# Shaping a nanobody against an E. coli PerC family regulator

The starting design is a nanobody set against a largely helical face of an Escherichia coli PerC family transcriptional regulator. Every structure and binding outcome here is computed, not measured.

Target: MVSDDIAERLEQAVLWRRASARWLEVFGRSDLSEQQRMWLLRKRAFCKSQLQVVSTTKQQQINHHIATE

Starting nanobody: QVQLQESGGGLVQAGGSLRLSCAASGNIDNILFNGWYRQAPGKERELVASITSGGRINYADSVKGRFTISRDNAKNTVYLQMNSLKPEDTAVYYCAALVEEDSGRRSYYGGATQYWGQGTQVTVSS

The two are predicted to dock like this:
């Protein structure tokens, strides 16, 4: 488990793309254990999954070519 | 899949220099992050240098000022220039690449996979 105030605040603000990018920045720090790096990858994946949920809801379109990040 | 091939390791006297190379092949279009890790006997593997796809670079404190990571995108190769080597730098060095496996709205939901090379031995004698 890794704590990062910026990423957590971005999540609370429902800014999932920015939160995902911030967790990747945290992943690159040199002072982390391998377990912490794996946790960060899972955290980033969770944030990205929320982008697809939000995008689908807002557009109300059946569109399988929607790009996600 | 991604394959990573390290080269450039060896035996060097303290104070010397080595340059490690890591050539990437396979499905490499979505590399997010390249890193050099090392593992000495009886120690945990540690990240010593990294570079993101956007060019942001990080180093461990133990190697700052002595090691330089760089990337040649045309050759899909990442380098680690190691100067002023110390016996404490003796380890197996591994290159790693973090690859986005999700290309758009697909079943992978933002999954990223870390790929590893087989490692190259660096031995620094006093």
């Amino acid at each position: 488990m890794v704590s990062d105030d910026i990423a957590e605040r971005l999540e609370q603000a429902v800014l999932w793309r920015r939160a995902s990018a911030r967790w990747l920045e945290v992943f690159g720090r040199s002072d982390l254990s391998e377990q912490q790096r794996m946790w960060l990858l899972r955290k980033r994946a969770f944030c990205k999954s929320q982008l697809q949920v939000v995008s689908t809801t807002k557009q109300q379109q059946i569109n399988h070519h929607i790009a996600t990040e | 899949q991604v394959q990573l091939q390290e080269s450039g390791g060896g035996l060097v006297q303290a104070g010397g220099s080595l340059r490690l190379s890591c050539a990437a092949s396979g499905n490499i279009d979505n590399i997010l992050f390249n890193g050099w890790y090392r593992q000495a006997p009886g120690k945990e593997r540690e990240l010593v240098a990294s570079i993101t796809s956007g060019g942001r670079i990080n180093y461990a404190d133990s190697v700052k000022g002595r090691f330089t990571i760089s990337r040649d995108n045309a050759k899909n190769t990442v380098y680690l220039q190691m100067n002023s080597l110390k016996p404490e730098d003796t380890a197996v060095y591994y290159c790693a690449a973090l690859v986005e496996e999700d290309s758009g709205r697909r079943s992978y939901y933002g999954g990223a996979t870390q790929y590893w090379g087989q490692g190259t031995q660096v031995t620094v004698s006093s």

Numbering is sequential along each chain, without an antibody scheme. The nanobody's Leu32, Phe33 and Leu98 cover the target's Leu24, Phe27, Gly28 and Leu41. Ser50 hydrogen-bonds to the target's Gly28 backbone, while Arg45 and Glu100 form salt bridges with its Glu34 and Arg44. Framework residues Tyr37 and Leu47 meet its Arg37.

Mutations are always in the nanobody, and the residues they touch are the target's. Each round is compared with the baseline, the best design so far.

## Round 1

Problem: Phe33, in CDR1, rests against Phe27 and Gly28. What does Phe33Leu mean for binding?

Solution: Enhanced predicted binding, making this the baseline. Leucine keeps Phe27 and releases Gly28, which the nanobody's Asn58 now meets. A smaller hydrophobic side chain may fit more comfortably.

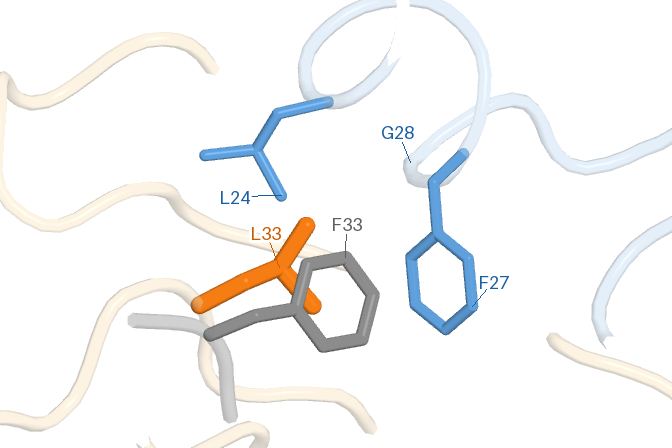
Phe33Leu near Leu24, Phe27 and Gly28, with the old side chain gray, the new one orange and target residues blue. Throughout, dashed lines are the polar contacts of just the one model drawn; some don't hold up in repeat predictions, and the text doesn't count them.

## Round 2

Problem: Arg56, in CDR2, forms a salt bridge with Glu25. Is Arg56Val a help or a hindrance?

Solution: Neither, the prediction says, so the baseline stays. Valine touches Glu25 without pairing charges, suggesting the bridge adds little.

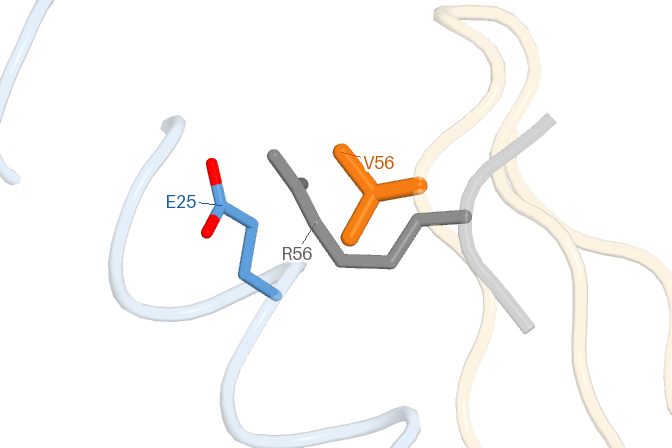
Arg56Val beside Glu25.

## Round 3

Problem: Ser50 bonds to Gly28, Arg56 pairs with Glu25, and CDR3's Leu98 meets Phe27 and Leu41. Do Ser50Tyr, Arg56Asn and Leu98Trp hurt?

Solution: Yes, predicted binding suffers badly, and no reliable docking emerges. Either new ring could crowd the interface, but neither is tested alone.

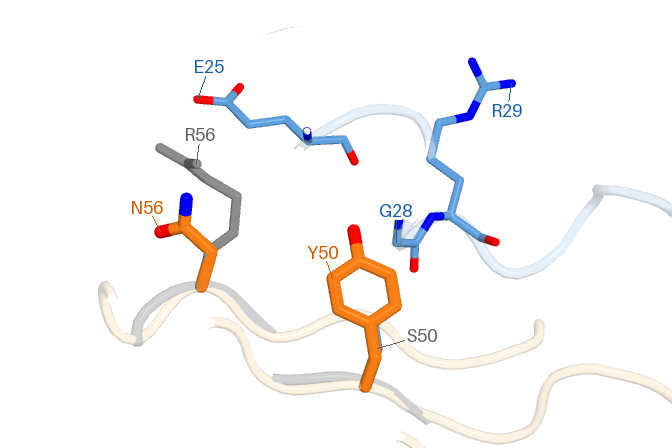
Ser50Tyr and Arg56Asn laid onto the earlier pose, near Glu25, Gly28 and Arg29.

## Round 4

Problem: Leu33 touches Phe27, Arg56 touches Glu25, and CDR3's Arg105 has no lasting partner. With Leu33Tyr, Arg56Thr and Arg105Ser, do we lose affinity?

Solution: Yes, predicted affinity falls sharply. Tyr33 spans Phe27 and Gly28, Thr56 only grazes Glu25, and Leu47 loses Gly28. The returning ring is a suspect, though unproven here.

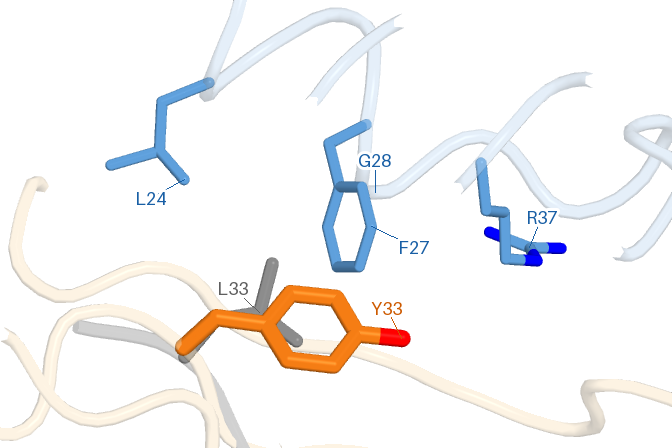
Leu33Tyr near Leu24, Phe27, Gly28 and Arg37.

## Round 5

Problem: In CDR3, Tyr108 and Tyr109 lack steady partners, and Ala112 brushes Leu41 and Arg44. What verdict do Tyr108Ala, Tyr109Asn and Ala112Leu earn?

Solution: Strongly unfavourable in the prediction, with the nanobody's placement uncertain. Leucine might crowd the helix, or the loop might need its tyrosines.

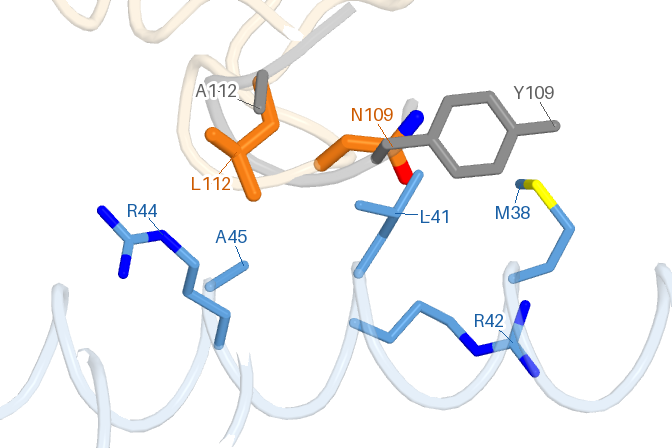
Ala112Leu and Tyr109Asn near Met38, Leu41 and Arg44.

## Round 6

Problem: Tyr109 has no firm hold on the target. What follows from Tyr109Pro?

Solution: Predicted binding is essentially unaltered, and the baseline stands. Proline just brushes Ala45, so this ring seems dispensable.

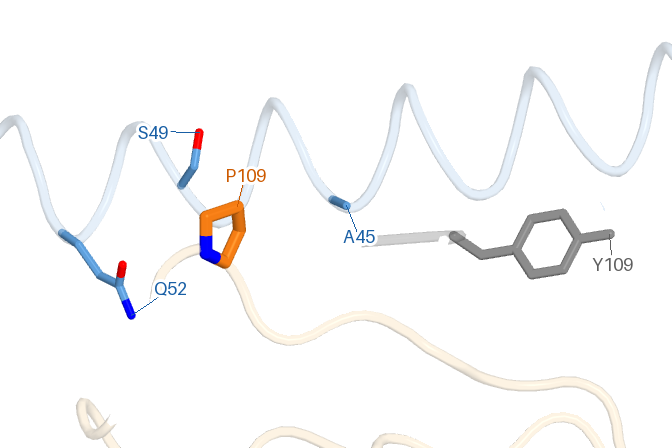
Tyr109Pro near Ala45, Ser49 and Gln52, with the old binder laid onto the new pose.

## Round 7

Problem: Asp29, in CDR1, makes no sustained contact. Does Asp29Ser help or hinder?

Solution: Neither, really, in the model, so we keep aspartate. Serine finds no partner either, probably leaving this charge irrelevant.

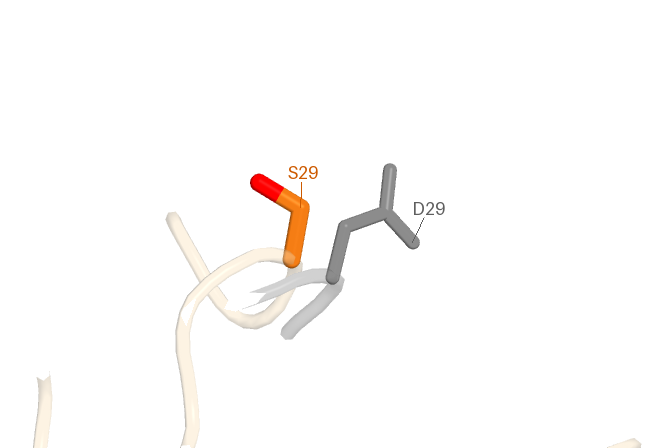
Asp29Ser, with no target residue close enough to draw.

## Round 8

Problem: Leu33 sits against Phe27. Does Leu33Tyr alone hurt binding?

Solution: Yes, predicted binding suffers greatly. Tyrosine adds Gly28, but Asn58 loses it and Arg56 leaves Glu25. The ring may push CDR2 away, and this mutation could account for round 4's drop.

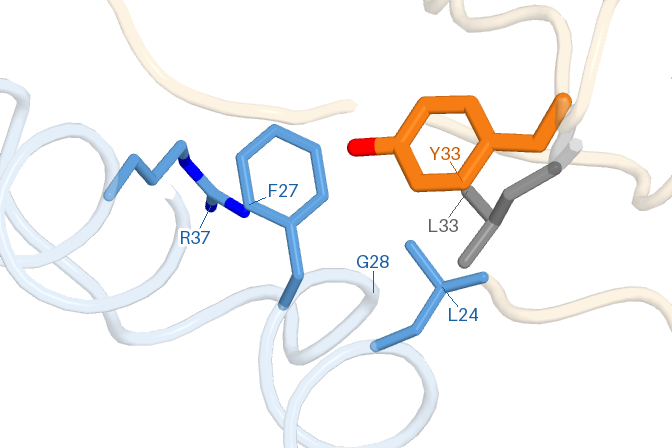
Leu33Tyr beside Leu24, Phe27, Gly28 and Arg37.

## Round 9

Problem: Arg56 pairs with Glu25. Does Arg56Pro cost affinity?

Solution: No, predicted affinity is about the same, and the baseline holds. Proline has no stable target contact, so even touching Glu25 appears optional.

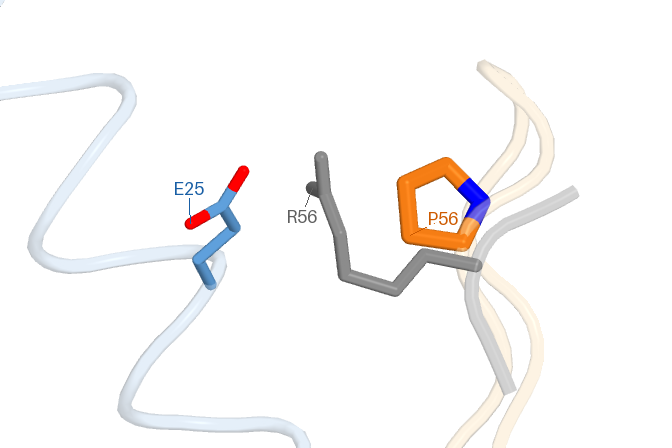
Arg56Pro near Glu25.

## Round 10

Problem: Leu33 meets Phe27, Tyr108 has no regular partner, and Ala112 skims Leu41 and Arg44. What is the verdict on Leu33Ile, Tyr108Phe and Ala112Asn?

Solution: Unfavourable; predicted binding goes down. Ile33 adds Leu24 and Asn112 brushes Lys48 too, while Leu47 loses Gly28. These shifts don't identify a cause.

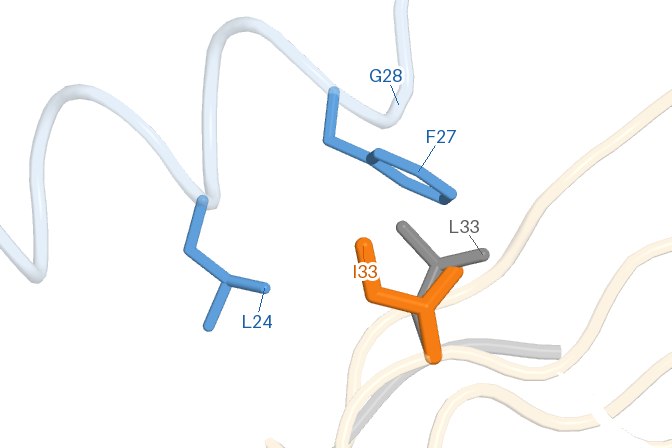
Leu33Ile near Leu24, Phe27 and Gly28.

## Round 11

Problem: Leu98 lies against Phe27 and Leu41, while Tyr108 and Tyr109 hold nothing steadily. What comes of Leu98Tyr, Tyr108Thr and Tyr109Phe?

Solution: Greatly reduced predicted binding, without a trustworthy pose. As in round 3, a ring at 98 may be too bulky, though other mutations accompany it.

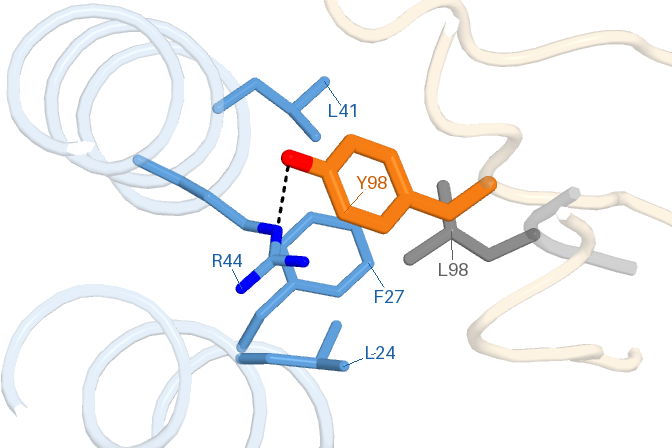
Leu98Tyr among Leu24, Phe27, Leu41 and Arg44.

## Round 12

Problem: Leu32 contacts Leu24, Arg56 contacts Glu25, and Tyr109 is unengaged. Are Leu32Phe, Arg56His and Tyr109His a help or a hindrance?

Solution: A major predicted hindrance, leaving the docking unresolved. Since 56 and 109 tolerate other substitutions, crowding by Phe32 is a plausible guess.

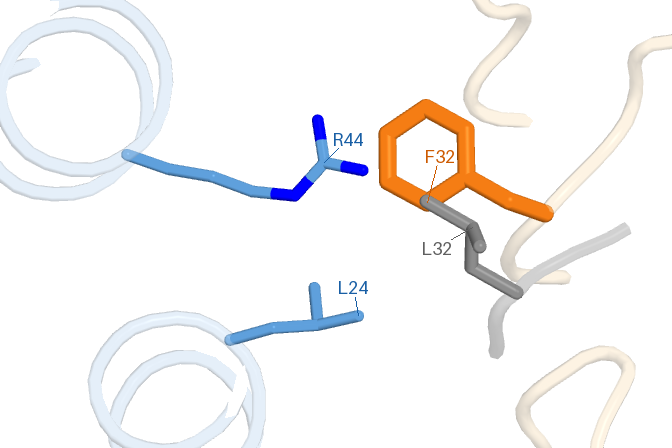
Leu32Phe near Leu24 and Arg44.

## Round 13

Problem: Tyr109 remains without a steady partner. Does Tyr109Arg hurt?

Solution: No, it is predicted to be essentially neutral and isn't kept. Arginine finds no partner, and Leu47 loses Gly28 at little apparent cost.

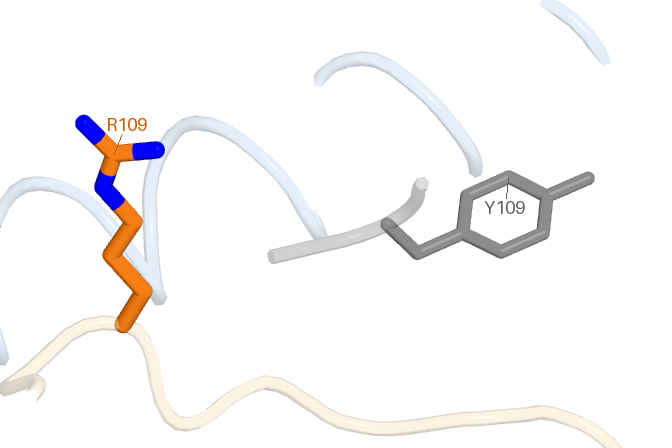
Tyr109Arg, with the old binder laid onto the new pose and no target residue close enough to draw.

## Round 14

Problem: Arg56 pairs with Glu25, Leu98 meets Phe27 and Leu41, and Ala112 skirts Leu41 and Arg44. Do Arg56Lys, Leu98Phe and Ala112Ser cost affinity?

Solution: Yes, predicted affinity plunges, and no convincing complex forms. Lysine and serine are modest changes, which again casts suspicion on a ring at 98.

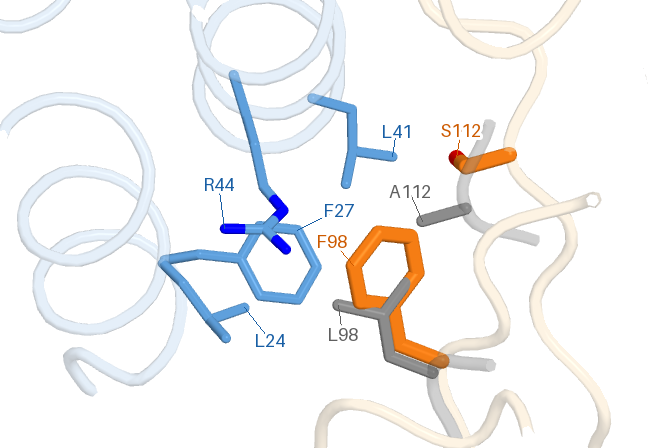
Leu98Phe and Ala112Ser near Phe27, Leu41 and Arg44.

## Round 15

Problem: Leu32 touches Leu24, Asn58 touches Gly28, and Tyr109 holds nothing firmly. How should we judge Leu32Gln, Asn58Ser and Tyr109Phe?

Solution: Unfavourably; predicted binding declines. Phe109 reaches Met38, Leu41 and Arg42, but Ser58 only skims the Gly28 loop and polar Gln32 now faces greasy Leu24. Those changes may outweigh the added contacts.

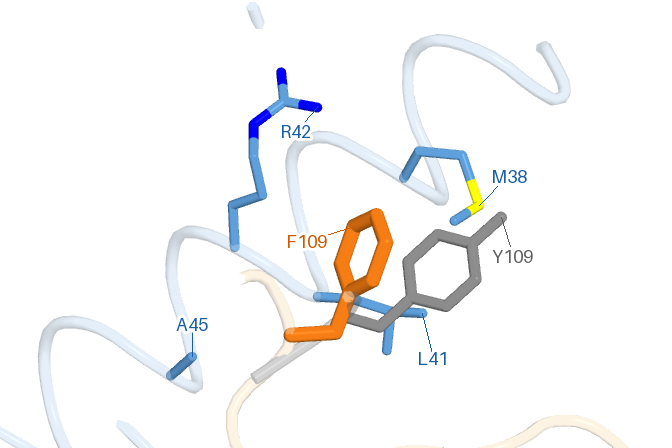
Tyr109Phe near Met38, Leu41, Arg42 and Ala45.

## Round 16

Problem: Arg56 pairs with Glu25, while in CDR3 Glu101 lacks a partner and Gly110 grazes Ala45. What do Arg56Val, Glu101Asp and Gly110Phe do?

Solution: They enhance predicted binding, and all join the baseline. Phe110 covers Met38, Leu41 and Arg42. The nanobody's Leu32 gains Arg44, Leu33 gains Leu24 and Asn58 gains Arg29, although Arg45 loses its Glu34 bridge.

Val56 was neutral alone and Asp101 stays unengaged, so burying hydrophobic surface under Phe110 is the likeliest explanation, though it is never isolated.

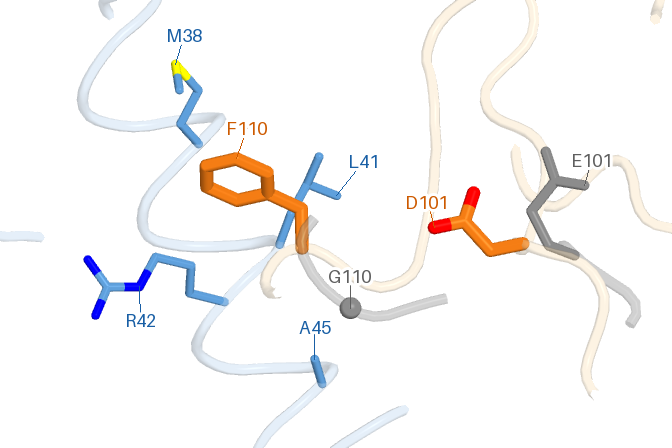
Gly110Phe and Glu101Asp, with Met38, Leu41, Arg42 and Ala45.

## Round 17

Problem: Leu33 meets Leu24 and Phe27, Val56 meets Glu25, and Phe110 covers Met38, Leu41 and Arg42. Do Leu33Ser, Val56Ile and Phe110His help or hinder?

Solution: They hinder severely in the model, which cannot settle on a placement. Polar replacements at 33 and 110 probably weaken both hydrophobic anchors.

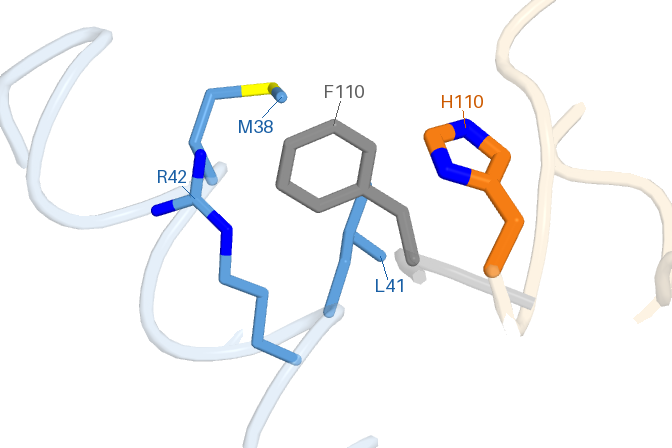
Phe110His near Met38, Leu41 and Arg42.

## Round 18

Problem: Leu33 contacts Leu24 and Phe27. Does Leu33Tyr hurt on this baseline?

Solution: Yes, predicted binding suffers heavily. Tyrosine trades Leu24 for Gly28, and Leu32, Ser50 and Val56 lose contacts. Phe110 gains Ala45, Ser49 and Gln52, suggesting that the ring at 33 shifts the whole nanobody.

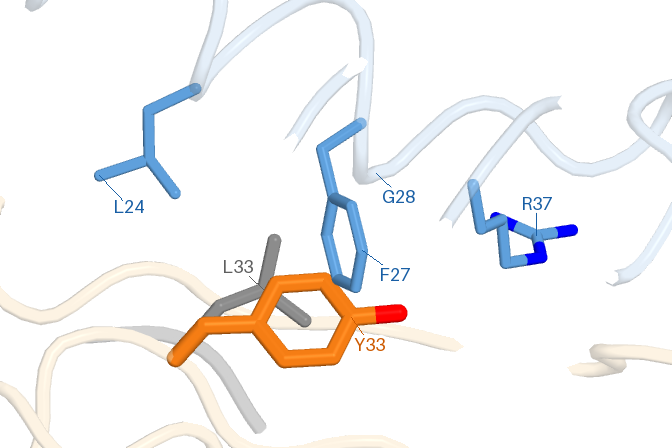
Leu33Tyr among Leu24, Phe27, Gly28 and Arg37.

## Round 19

Problem: Asn58, in CDR2, lies against Gly28 and Arg29. Do we lose affinity with Asn58Tyr?

Solution: Yes, predicted affinity falls steeply. Tyrosine keeps those partners, but Leu33 loses Phe27, Leu47 loses Arg37 and Phe110 loses Met38. Despite fresh CDR3 contacts, the extra bulk seems to unseat the nanobody.

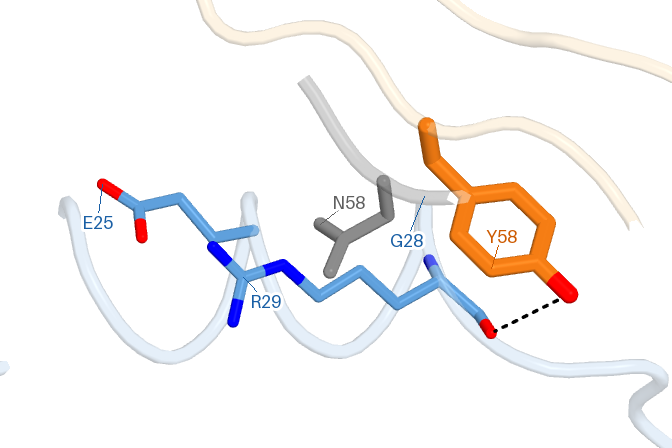
Asn58Tyr near Glu25, Gly28 and Arg29.

## What this target wants

The best design comes from round 16 and carries Phe33Leu, Arg56Val, Glu101Asp and Gly110Phe. It is predicted to bind far better than the start, with moderate confidence in the interface.

Final nanobody: QVQLQESGGGLVQAGGSLRLSCAASGNIDNILLNGWYRQAPGKERELVASITSGGVINYADSVKGRFTISRDNAKNTVYLQMNSLKPEDTAVYYCAALVEDDSGRRSYYFGATQYWGQGTQVTVSS

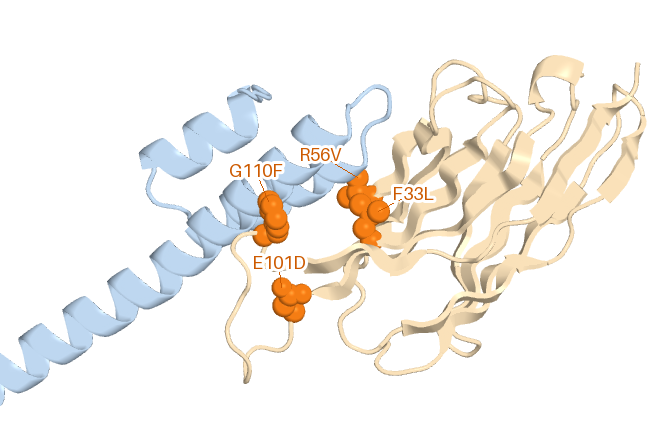
The final complex, target pale blue and nanobody pale orange, with changed side chains as orange spheres.

The predictions favour leucines at nanobody positions 32, 33 and 98 against the target's Leu24, Phe27 and Leu41, plus phenylalanine at 110 over its Met38, Leu41 and Arg42. Compact Ser50 and Asn58, alongside Leu47, suit the target's Gly28 region. The nanobody's Glu100, never varied, supplies negative charge for the target's Arg44 and Lys48. Nanobody positions 29, 56 and 109 tolerate the single substitutions tried.

The predictions argue most clearly against tyrosine at 33 or 58. Rings at 32, 50 or 98 and polar residues at 32, 33 or 110 also look risky, though that evidence comes only from combined mutations.